# Designing a minibinder against a Flavobacteriaceae PrcB-like protein

The target is the protease stability complex PrcB-like protein from Flavobacteriaceae.

Target sequence: MKAKIFTLLFISTIALFISCNNDDNSDIQSTEVNFTEIGKGALFGDGQEGISQSNLTITNTNDWKKLIAKMNSVNNVSNNFTETEINFNKFTIIAIFLEIKGGGWEIVTENVSENHNTISISTLETPFFTSVITQPFSIIKIPKTNKKIIVK

Starting binder: SLEKIVRELSRVYQKLKEEYPEQKDNIEIIALYLFVKIKVPEKGKLSEEEKEKALAILESTLERAKNLPDPDEDLIKDIEELIEEIKNQ

The two are predicted to dock like this:
């Protein structure tokens, strides 16, 4: 598929959004879920941390400590996390890792919602005006859940 | 509003990457170009730091576009024009 087709899809979708007012109701029976962003940043060890692109659900302290140790295995990236000890009797951690890419990208968790079967996590990927190659991540804390997790 | 445009561009970028993973380089190059383009005109004049950062990402993006197996000359021209526009601010 040629680059012109993707350019047209980008522009057409954005133009429609501007023209038609964005009042789209994405989930008819969804409820907003409170979340805390524990950490946001990027891994910059050139993939040596050994973390693939993934959406991880962490439900216990042992797995949480293992994840932090992996993230810190090349560079210290957890210094600015807002919490380091998590009560997993009350909370679940969702850790979102993007692929390694150039552009100084960041990922932000915008919204968490739920219905009777699913937790939906809405993210926003934007470039941060740099040429660096990094692996962006967002880590959030939500109320403890056994529901299926979908990252959008 | 700029915030709505940025969100929609990000959603389209994320969806196209998922649907066309074999085209991810083209999709990312176009997205980077558009992210810079929508922010530059809306803010009027960039600070010197913002200008330097925007040019750095566009020059890198231009090099990536030129090195693709089947380069899109129209996209390359668009990136070059945006670089020139920013330099002339």
């Amino acid at each position: 598929m040629k680059a012109k087709i993707f350019t047209l899809l980008f522009i057409s979708t954005i133009a429609l959004f501007i023209s038609c007012n964005n009042d789209d109701n994405s989930d008819i029976q969804s409820t907003e879920v409170n979340f805390t962003e524990i950490g946001k940043g990027a891994l910059f060890g050139d993939g040596q941390e050994g973390i693939s692109q993934s959406n991880l659900t962490i439900t216990n302290t042992n797995d949480w400590k293992k994840l932090i140790a992996k993230m810190n295995s090349v560079n210290n990236v957890s210094n600015n996390f807002t919490e380091t000890e998590i009560n997993f009797n009350k909370f679940t951690i969702i850790a979102i890792f993007l692929e390694i890419k150039g552009g100084g990208w960041e990922i932000v968790t915008e919204n968490v919602s739920e219905n009777h079967n699913t937790i939906s996590i809405s993210t926003l990927e934007t470039p941060f005006f740099t040429s660096v190659i990094t692996q962006p991540f967002s880590i959030i804390k939500i109320p403890k859940t056994n529901k299926k997790i979908i990252v959008k | 509003s700029l915030e709505k445009i940025v969100r929609e561009l990000s959603r389209v970028y994320q969806k196209l990457k998922e649907e066309y993973p074999e085209q991810k380089d083209n999709i990312e190059i176009i997205a980077l170009y558009l992210f810079v383009k929508i922010k530059v005109p809306e803010k009027g004049k960039l600070s010197e730091e913002e200008k330097e950062k925007a040019l750095a990402i566009l020059e890198s993006t231009l090099e990536r576009a030129k090195n693709l197996p089947d380069p899109d000359e129209d996209l390359i021209k668009d990136i070059e024009e945006l670089i020139e526009e920013i330099k002339n601010q």

Nothing here was tested at the bench: all structures and effects on binding are a model's predictions.

## S10→A + L16→K

Q: In the binder's first helix, S10 touches target L124 and hydrogen-bonds to the E125 backbone, while L16 lies against target F6, L9 and F10. What do alanine and lysine do in their places?

A: The calculation has no preference, so the starting design remains the incumbent, the best so far. A10 loses the hydrogen bond but touches target L124 and T126, and K16 keeps only F10. Neither original side chain seems essential, though the two effects could offset each other.

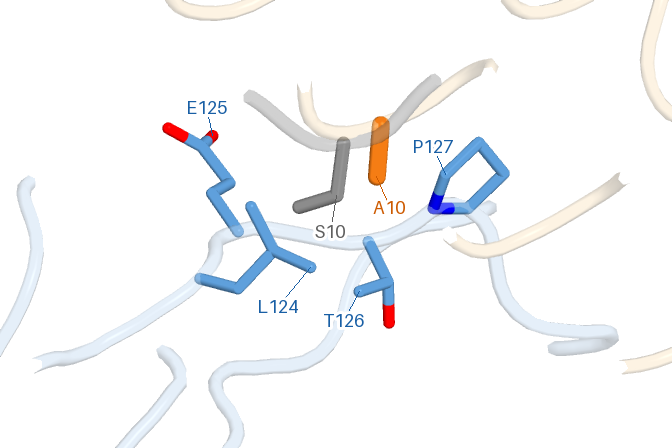
S10→A beside target L124, E125 and T126, with the old side chain gray, the new one orange and the target's residues blue. Throughout, dashed lines are the polar contacts of just the one model drawn; the description keeps to bonds found in a majority of the models.

## K53→F + D74→Q

Q: Binder K53, in helix 3, rests on target F129, and D74, in helix 4, forms a salt bridge with target K4. How do phenylalanine and glutamine compare?

A: This variant is disfavored by the calculation. F53 still meets F129, but Q74 makes no lasting target contact. The lost charge pair is a plausible cause, although the changes are not tested separately.

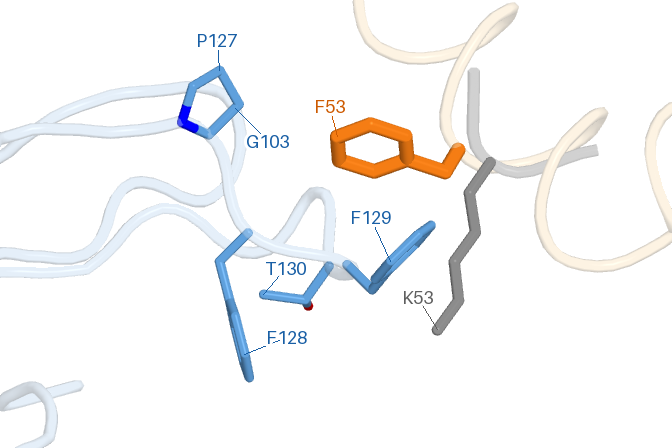
K53→F near target P127, F128 and F129.

## L32→T

Q: Binder L32, in helix 2, sits against target W105 and P127. What happens with threonine?

A: The calculation disfavors it. T32 only grazes W105 and no longer reaches P127. The shorter, more polar side chain probably gives up nonpolar contact with nothing in return.

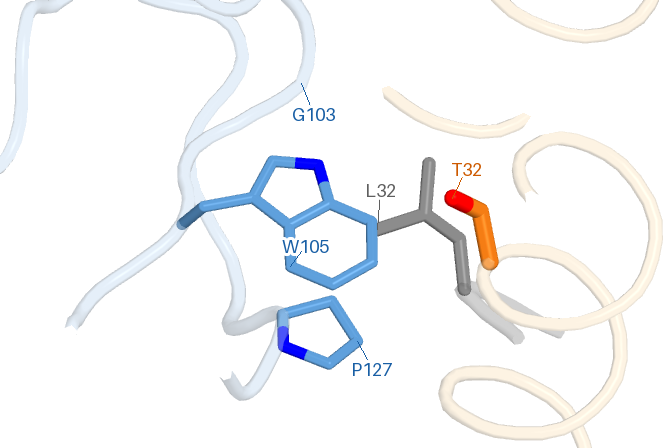
L32→T with target G103, W105 and P127.

## Y20→R + I27→V

Q: Binder Y20, in a loop, touches target M1 and F6, and I27, in helix 2, touches target F6 and F10. How do arginine and valine fare?

A: They come out about level with the incumbent, which stays. R20 keeps F6 but loses M1, while V27 holds both phenylalanines, suggesting that a smaller nonpolar residue can cover them.

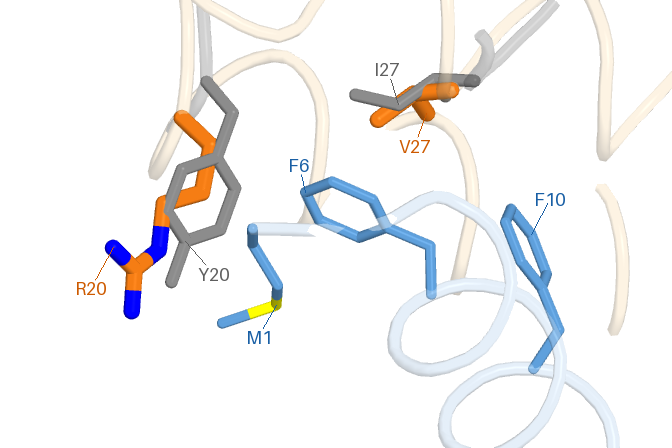
Y20→R + I27→V with target M1, F6 and F10.

## R11→L

Q: Binder R11, in helix 1, has no consistent contact with the target. What does leucine do there?

A: It is neither favored nor disfavored, and is not kept. L11 settles against target L124, a natural nonpolar pairing, but that alone appears to count for little.

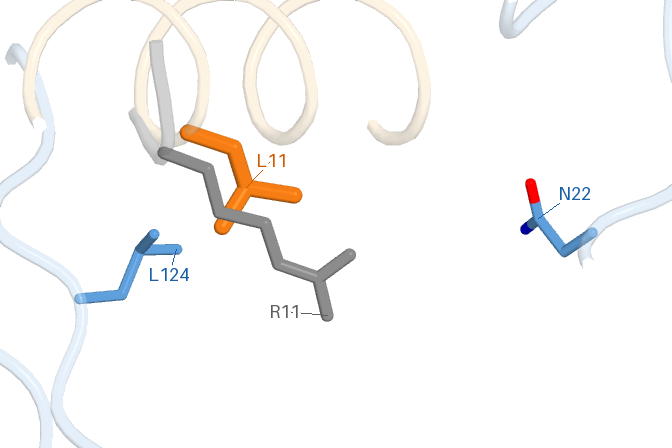
R11→L near target N22 and L124.

## E28→P

Q: Binder E28, in helix 2, only brushes target K101, G102 and W105. What is the effect of proline?

A: The calculation is indifferent, and E28 stays. P28 just grazes W105, and elsewhere binder D74 loses its salt bridge to target K4. Glutamate's charge seems dispensable at this stage.

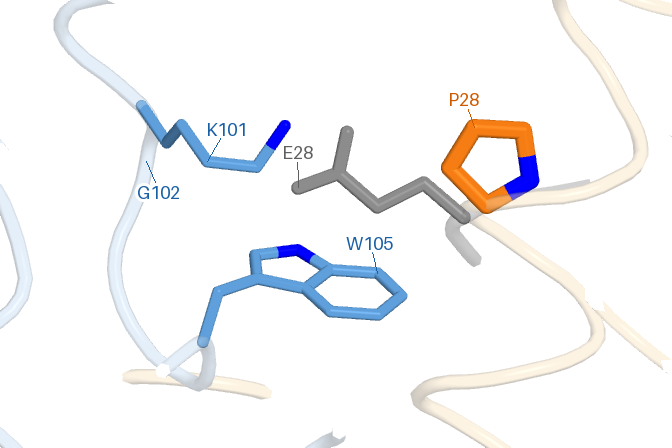
E28→P beside target K101, G102 and W105.

## E28→L

Q: What if the same glutamate, at the edge of target K101, G102 and W105, becomes leucine?

A: Leucine is strongly disfavored, and the model finds no reliable placement for the binder. Since proline is tolerated, losing the charge is unlikely to be the whole reason. A bulky nonpolar group may fit poorly beside this target loop.

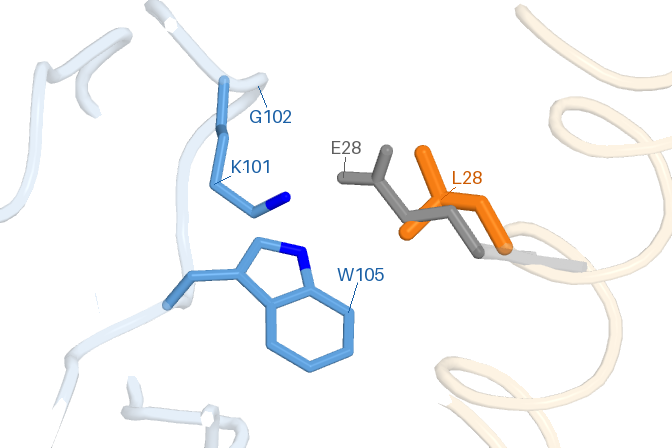
E28→L beside target K101, G102 and W105.

## S10→Q

Q: Binder S10 lies against target L124 and bonds to the E125 backbone. How does glutamine, also polar, compare?

A: The calculation comes down heavily against it and yields no trustworthy complex. Alanine was tolerated here in a paired change, so size is the likely problem: there may be little room against the target's strand.

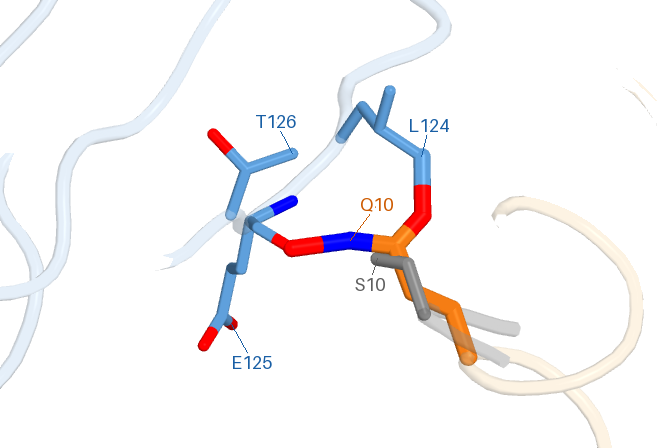
S10→Q with target L124, E125 and T126.

## I57→A

Q: Binder I57, in helix 3, contacts target G103 and F129. What follows from shortening it to alanine?

A: The change is disfavored. A57 hardly reaches either residue, which suggests that this position needs a side chain long enough to meet the F129 loop.

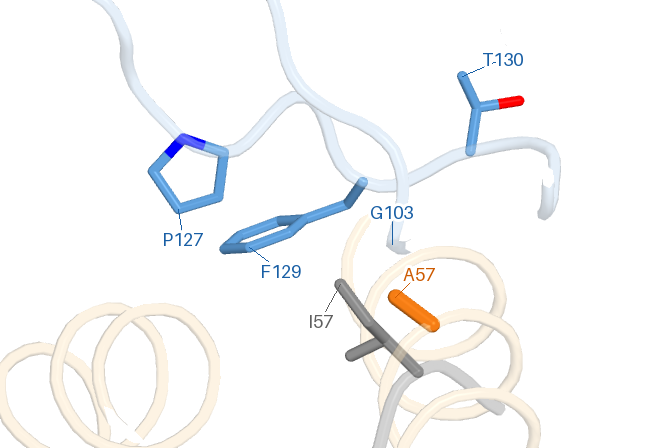
I57→A with target G103, F129 and T130.

## L9→I

Q: Binder L9, in helix 1, nestles against target F10 and I14. What does its isomer isoleucine do?

A: The calculation sees little difference, so L9 stays. I9 keeps target I14 and loses F10, perhaps cheaply because several other binder residues cover that ring.

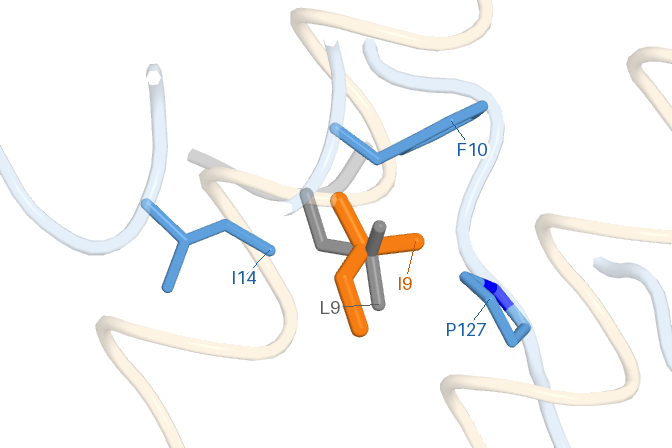
L9→I near target F10 and I14.

## R11→L + I57→Q

Q: Binder R11 has no regular target partner, and I57 touches target G103 and F129. How do leucine and glutamine fare together?

A: The pair is favored by the calculation and becomes the incumbent. L11 meets target L124, while Q57 touches target F129 and T130 and hydrogen-bonds to the T130 backbone. Nearby, binder S60 and R64 reach target S131 and G102.

Because R11→L alone was neutral, adding glutamine seems to make the difference, whether by itself or with leucine's help. It has the reach that alanine lacks, plus an amide suited to exposed loop backbone.

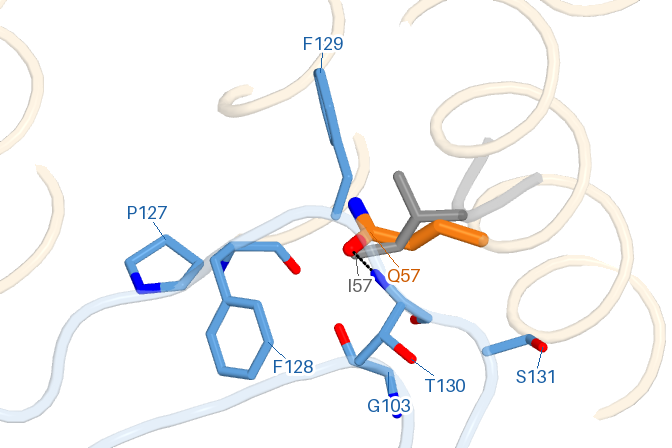
I57→Q with target G103, F129, T130 and S131.

## V36→A

Q: Binder V36, in helix 2, presses on target F129. What comes of trimming it to alanine?

A: The calculation favors alanine, which is carried forward. A36 still touches F129, so the contacts offer no explanation. Possibly the smaller side chain lets the ring sit more comfortably against the helix.

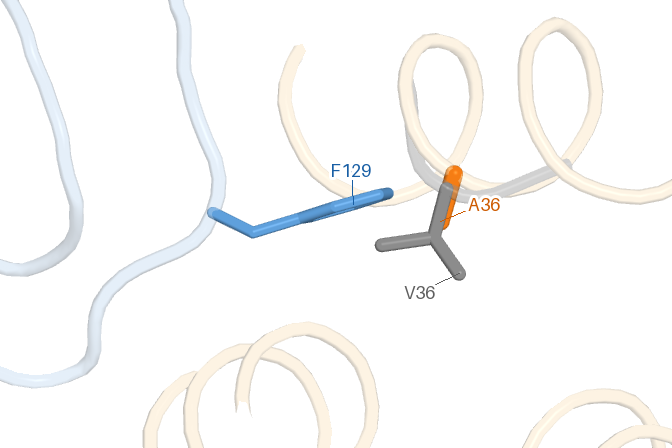
V36→A beside target F129.

## E18→K

Q: Binder E18, in helix 1, makes no persistent target contact. What does reversing its charge do?

A: Lysine is favored, and this variant takes over as incumbent. K18 itself only skims target V151, but binder K17 now touches target E99, and binder E28 closes on target K101 and G102. The benefit may be indirect, with a more positive helix suiting the target's acidic E99 and E125.

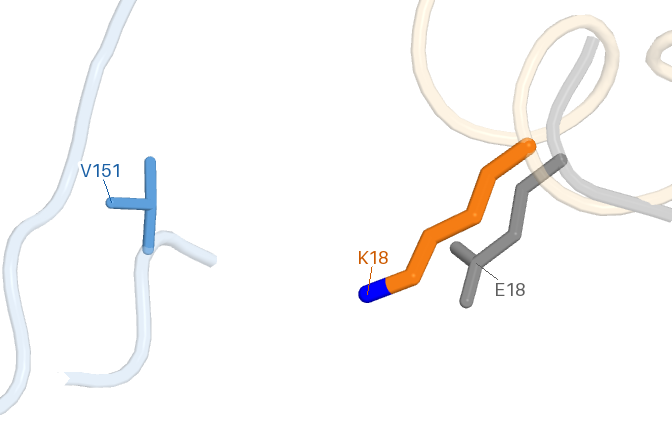
E18→K near target V151.

## L32→T

Q: In the present incumbent, binder L32 rests on target W105 but no longer on P127. How does threonine fare in this setting?

A: This time the calculation calls it about even, and L32 stays. T32 hydrogen-bonds to W105, while binder E28 loses its contact with target G102 and its bond to the G103 backbone. The new bond, and having no P127 contact to lose, may explain why the same change now costs so little.

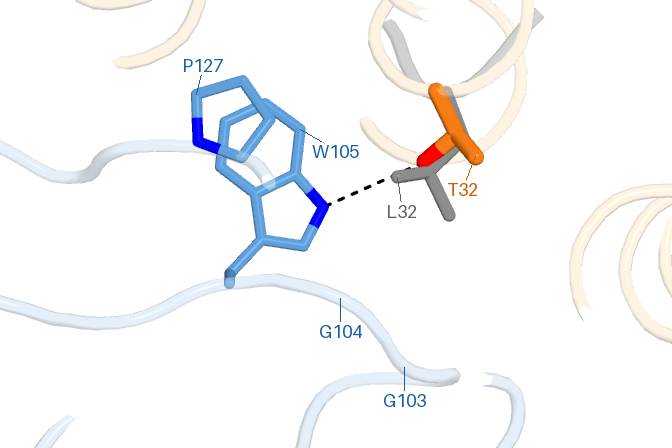
L32→T with target G103, G104, W105 and P127.

## A54→R

Q: Binder A54, in helix 3, touches target F129. What happens with arginine?

A: Arginine is disfavored. R54 still touches F129, but in helix 1, binder S10 and Q14 lose target L124, and Q14 trades its bond to the E125 backbone for one to target T123. The long side chain may nudge the whole binder out of position.

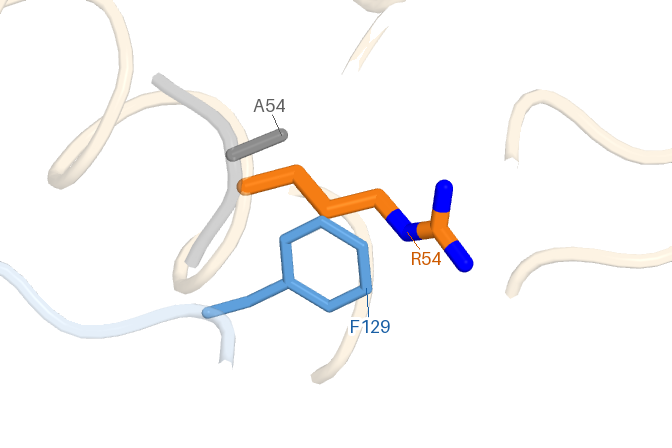
A54→R beside target F129.

## A36→V

Q: Binder A36 lies against target F129. What does restoring the original valine do?

A: The calculation disfavors it by a wide margin. V36 touches F129 too, but binder E28 loses its hold on target G102 and G103, and binder D72 loses a bond to the target K4 backbone. This agrees with the earlier preference for alanine and suggests that extra bulk here disturbs distant contacts.

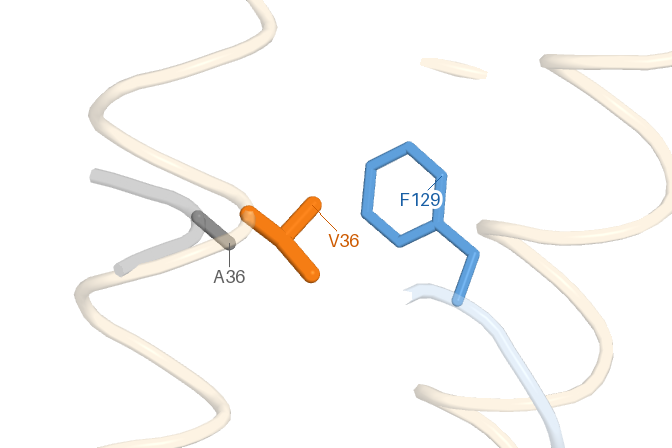
A36→V beside target F129.

## L32→T + L34→Y

Q: In helix 2, binder L32 touches target W105, and L34 touches target F10. How do threonine and tyrosine do together?

A: The variant is strongly disfavored. T32 only grazes target W105 and F129, while Y34 touches target F10 and I11. Threonine alone was neutral in this incumbent, so suspicion falls on tyrosine, despite its added contact.

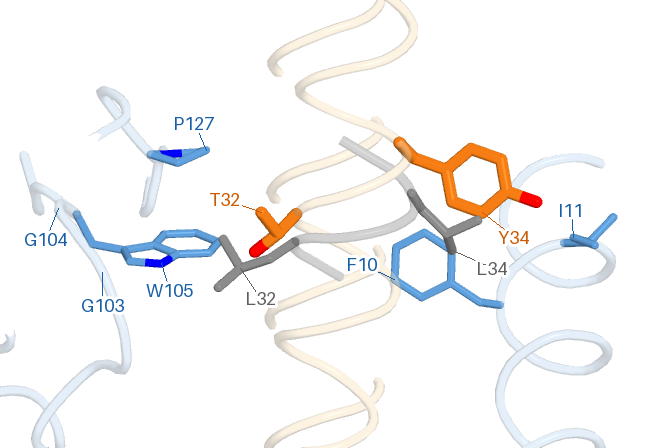
L32→T + L34→Y with target F10, I11, W105 and P127.

## L34→Y

Q: What if binder L34, against target F10, becomes tyrosine with no other change?

A: Again the calculation is strongly against it, and no dependable binding arrangement emerges. Tyrosine is thus enough to cause a large predicted loss. Its ring and hydroxyl probably fit badly in a nonpolar space that suits leucine.

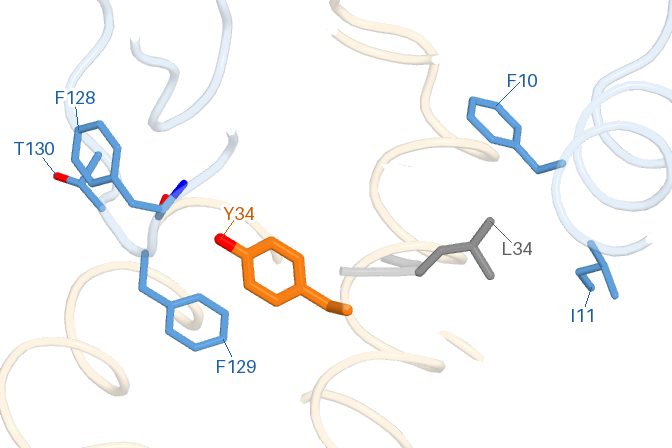
L34→Y, with the variant laid onto the earlier design's pose, near target F10, I11 and F129.

## R11→L + E18→K + V36→A + I57→Q

The best design carries these four changes. The calculation strongly favors it over the starting binder and is confident in its interface.

Final binder: SLEKIVRELSLVYQKLKKEYPEQKDNIEIIALYLFAKIKVPEKGKLSEEEKEKALAQLESTLERAKNLPDPDEDLIKDIEELIEEIKNQ

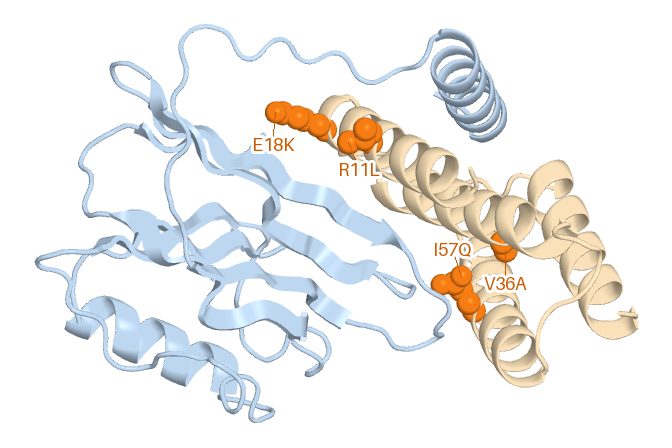
The final complex, with the target pale blue, the binder pale orange and the side chains that differ from the start as orange spheres.

## What the predictions favor against this target

The target's nonpolar helix, especially F6 and F10, is covered by binder L9, V12, Y13, L16, I27, I30 and L34. The predictions favor mostly nonpolar side chains here, with some latitude at 9, 16 and 27, but reject tyrosine at 34.

Around target F129, they favor alanine over valine at binder position 36 and over arginine at 54. Position 57 does best with glutamine, tested alongside L11, and poorly with alanine. In the final model, Q57 touches target F129 and T130 and bonds to the G104 backbone.

Along the target's strand at L124 and E125, they favor a small residue at binder position 10, with Q14 supplying backbone hydrogen bonds and lysine preferred to glutamate at 18. Near target W105, leucine is the safer choice at binder position 32 but one to avoid at 28, where glutamate ends up bonding to W105 and the G102 and G103 backbone. Salt bridges from binder R7, K17 and D74 to target E110, E99 and E125, and K4, respectively, complete the modelled interface.

Above all, the predictions warn against extra bulk at binder positions 10, 34, 36 and 54.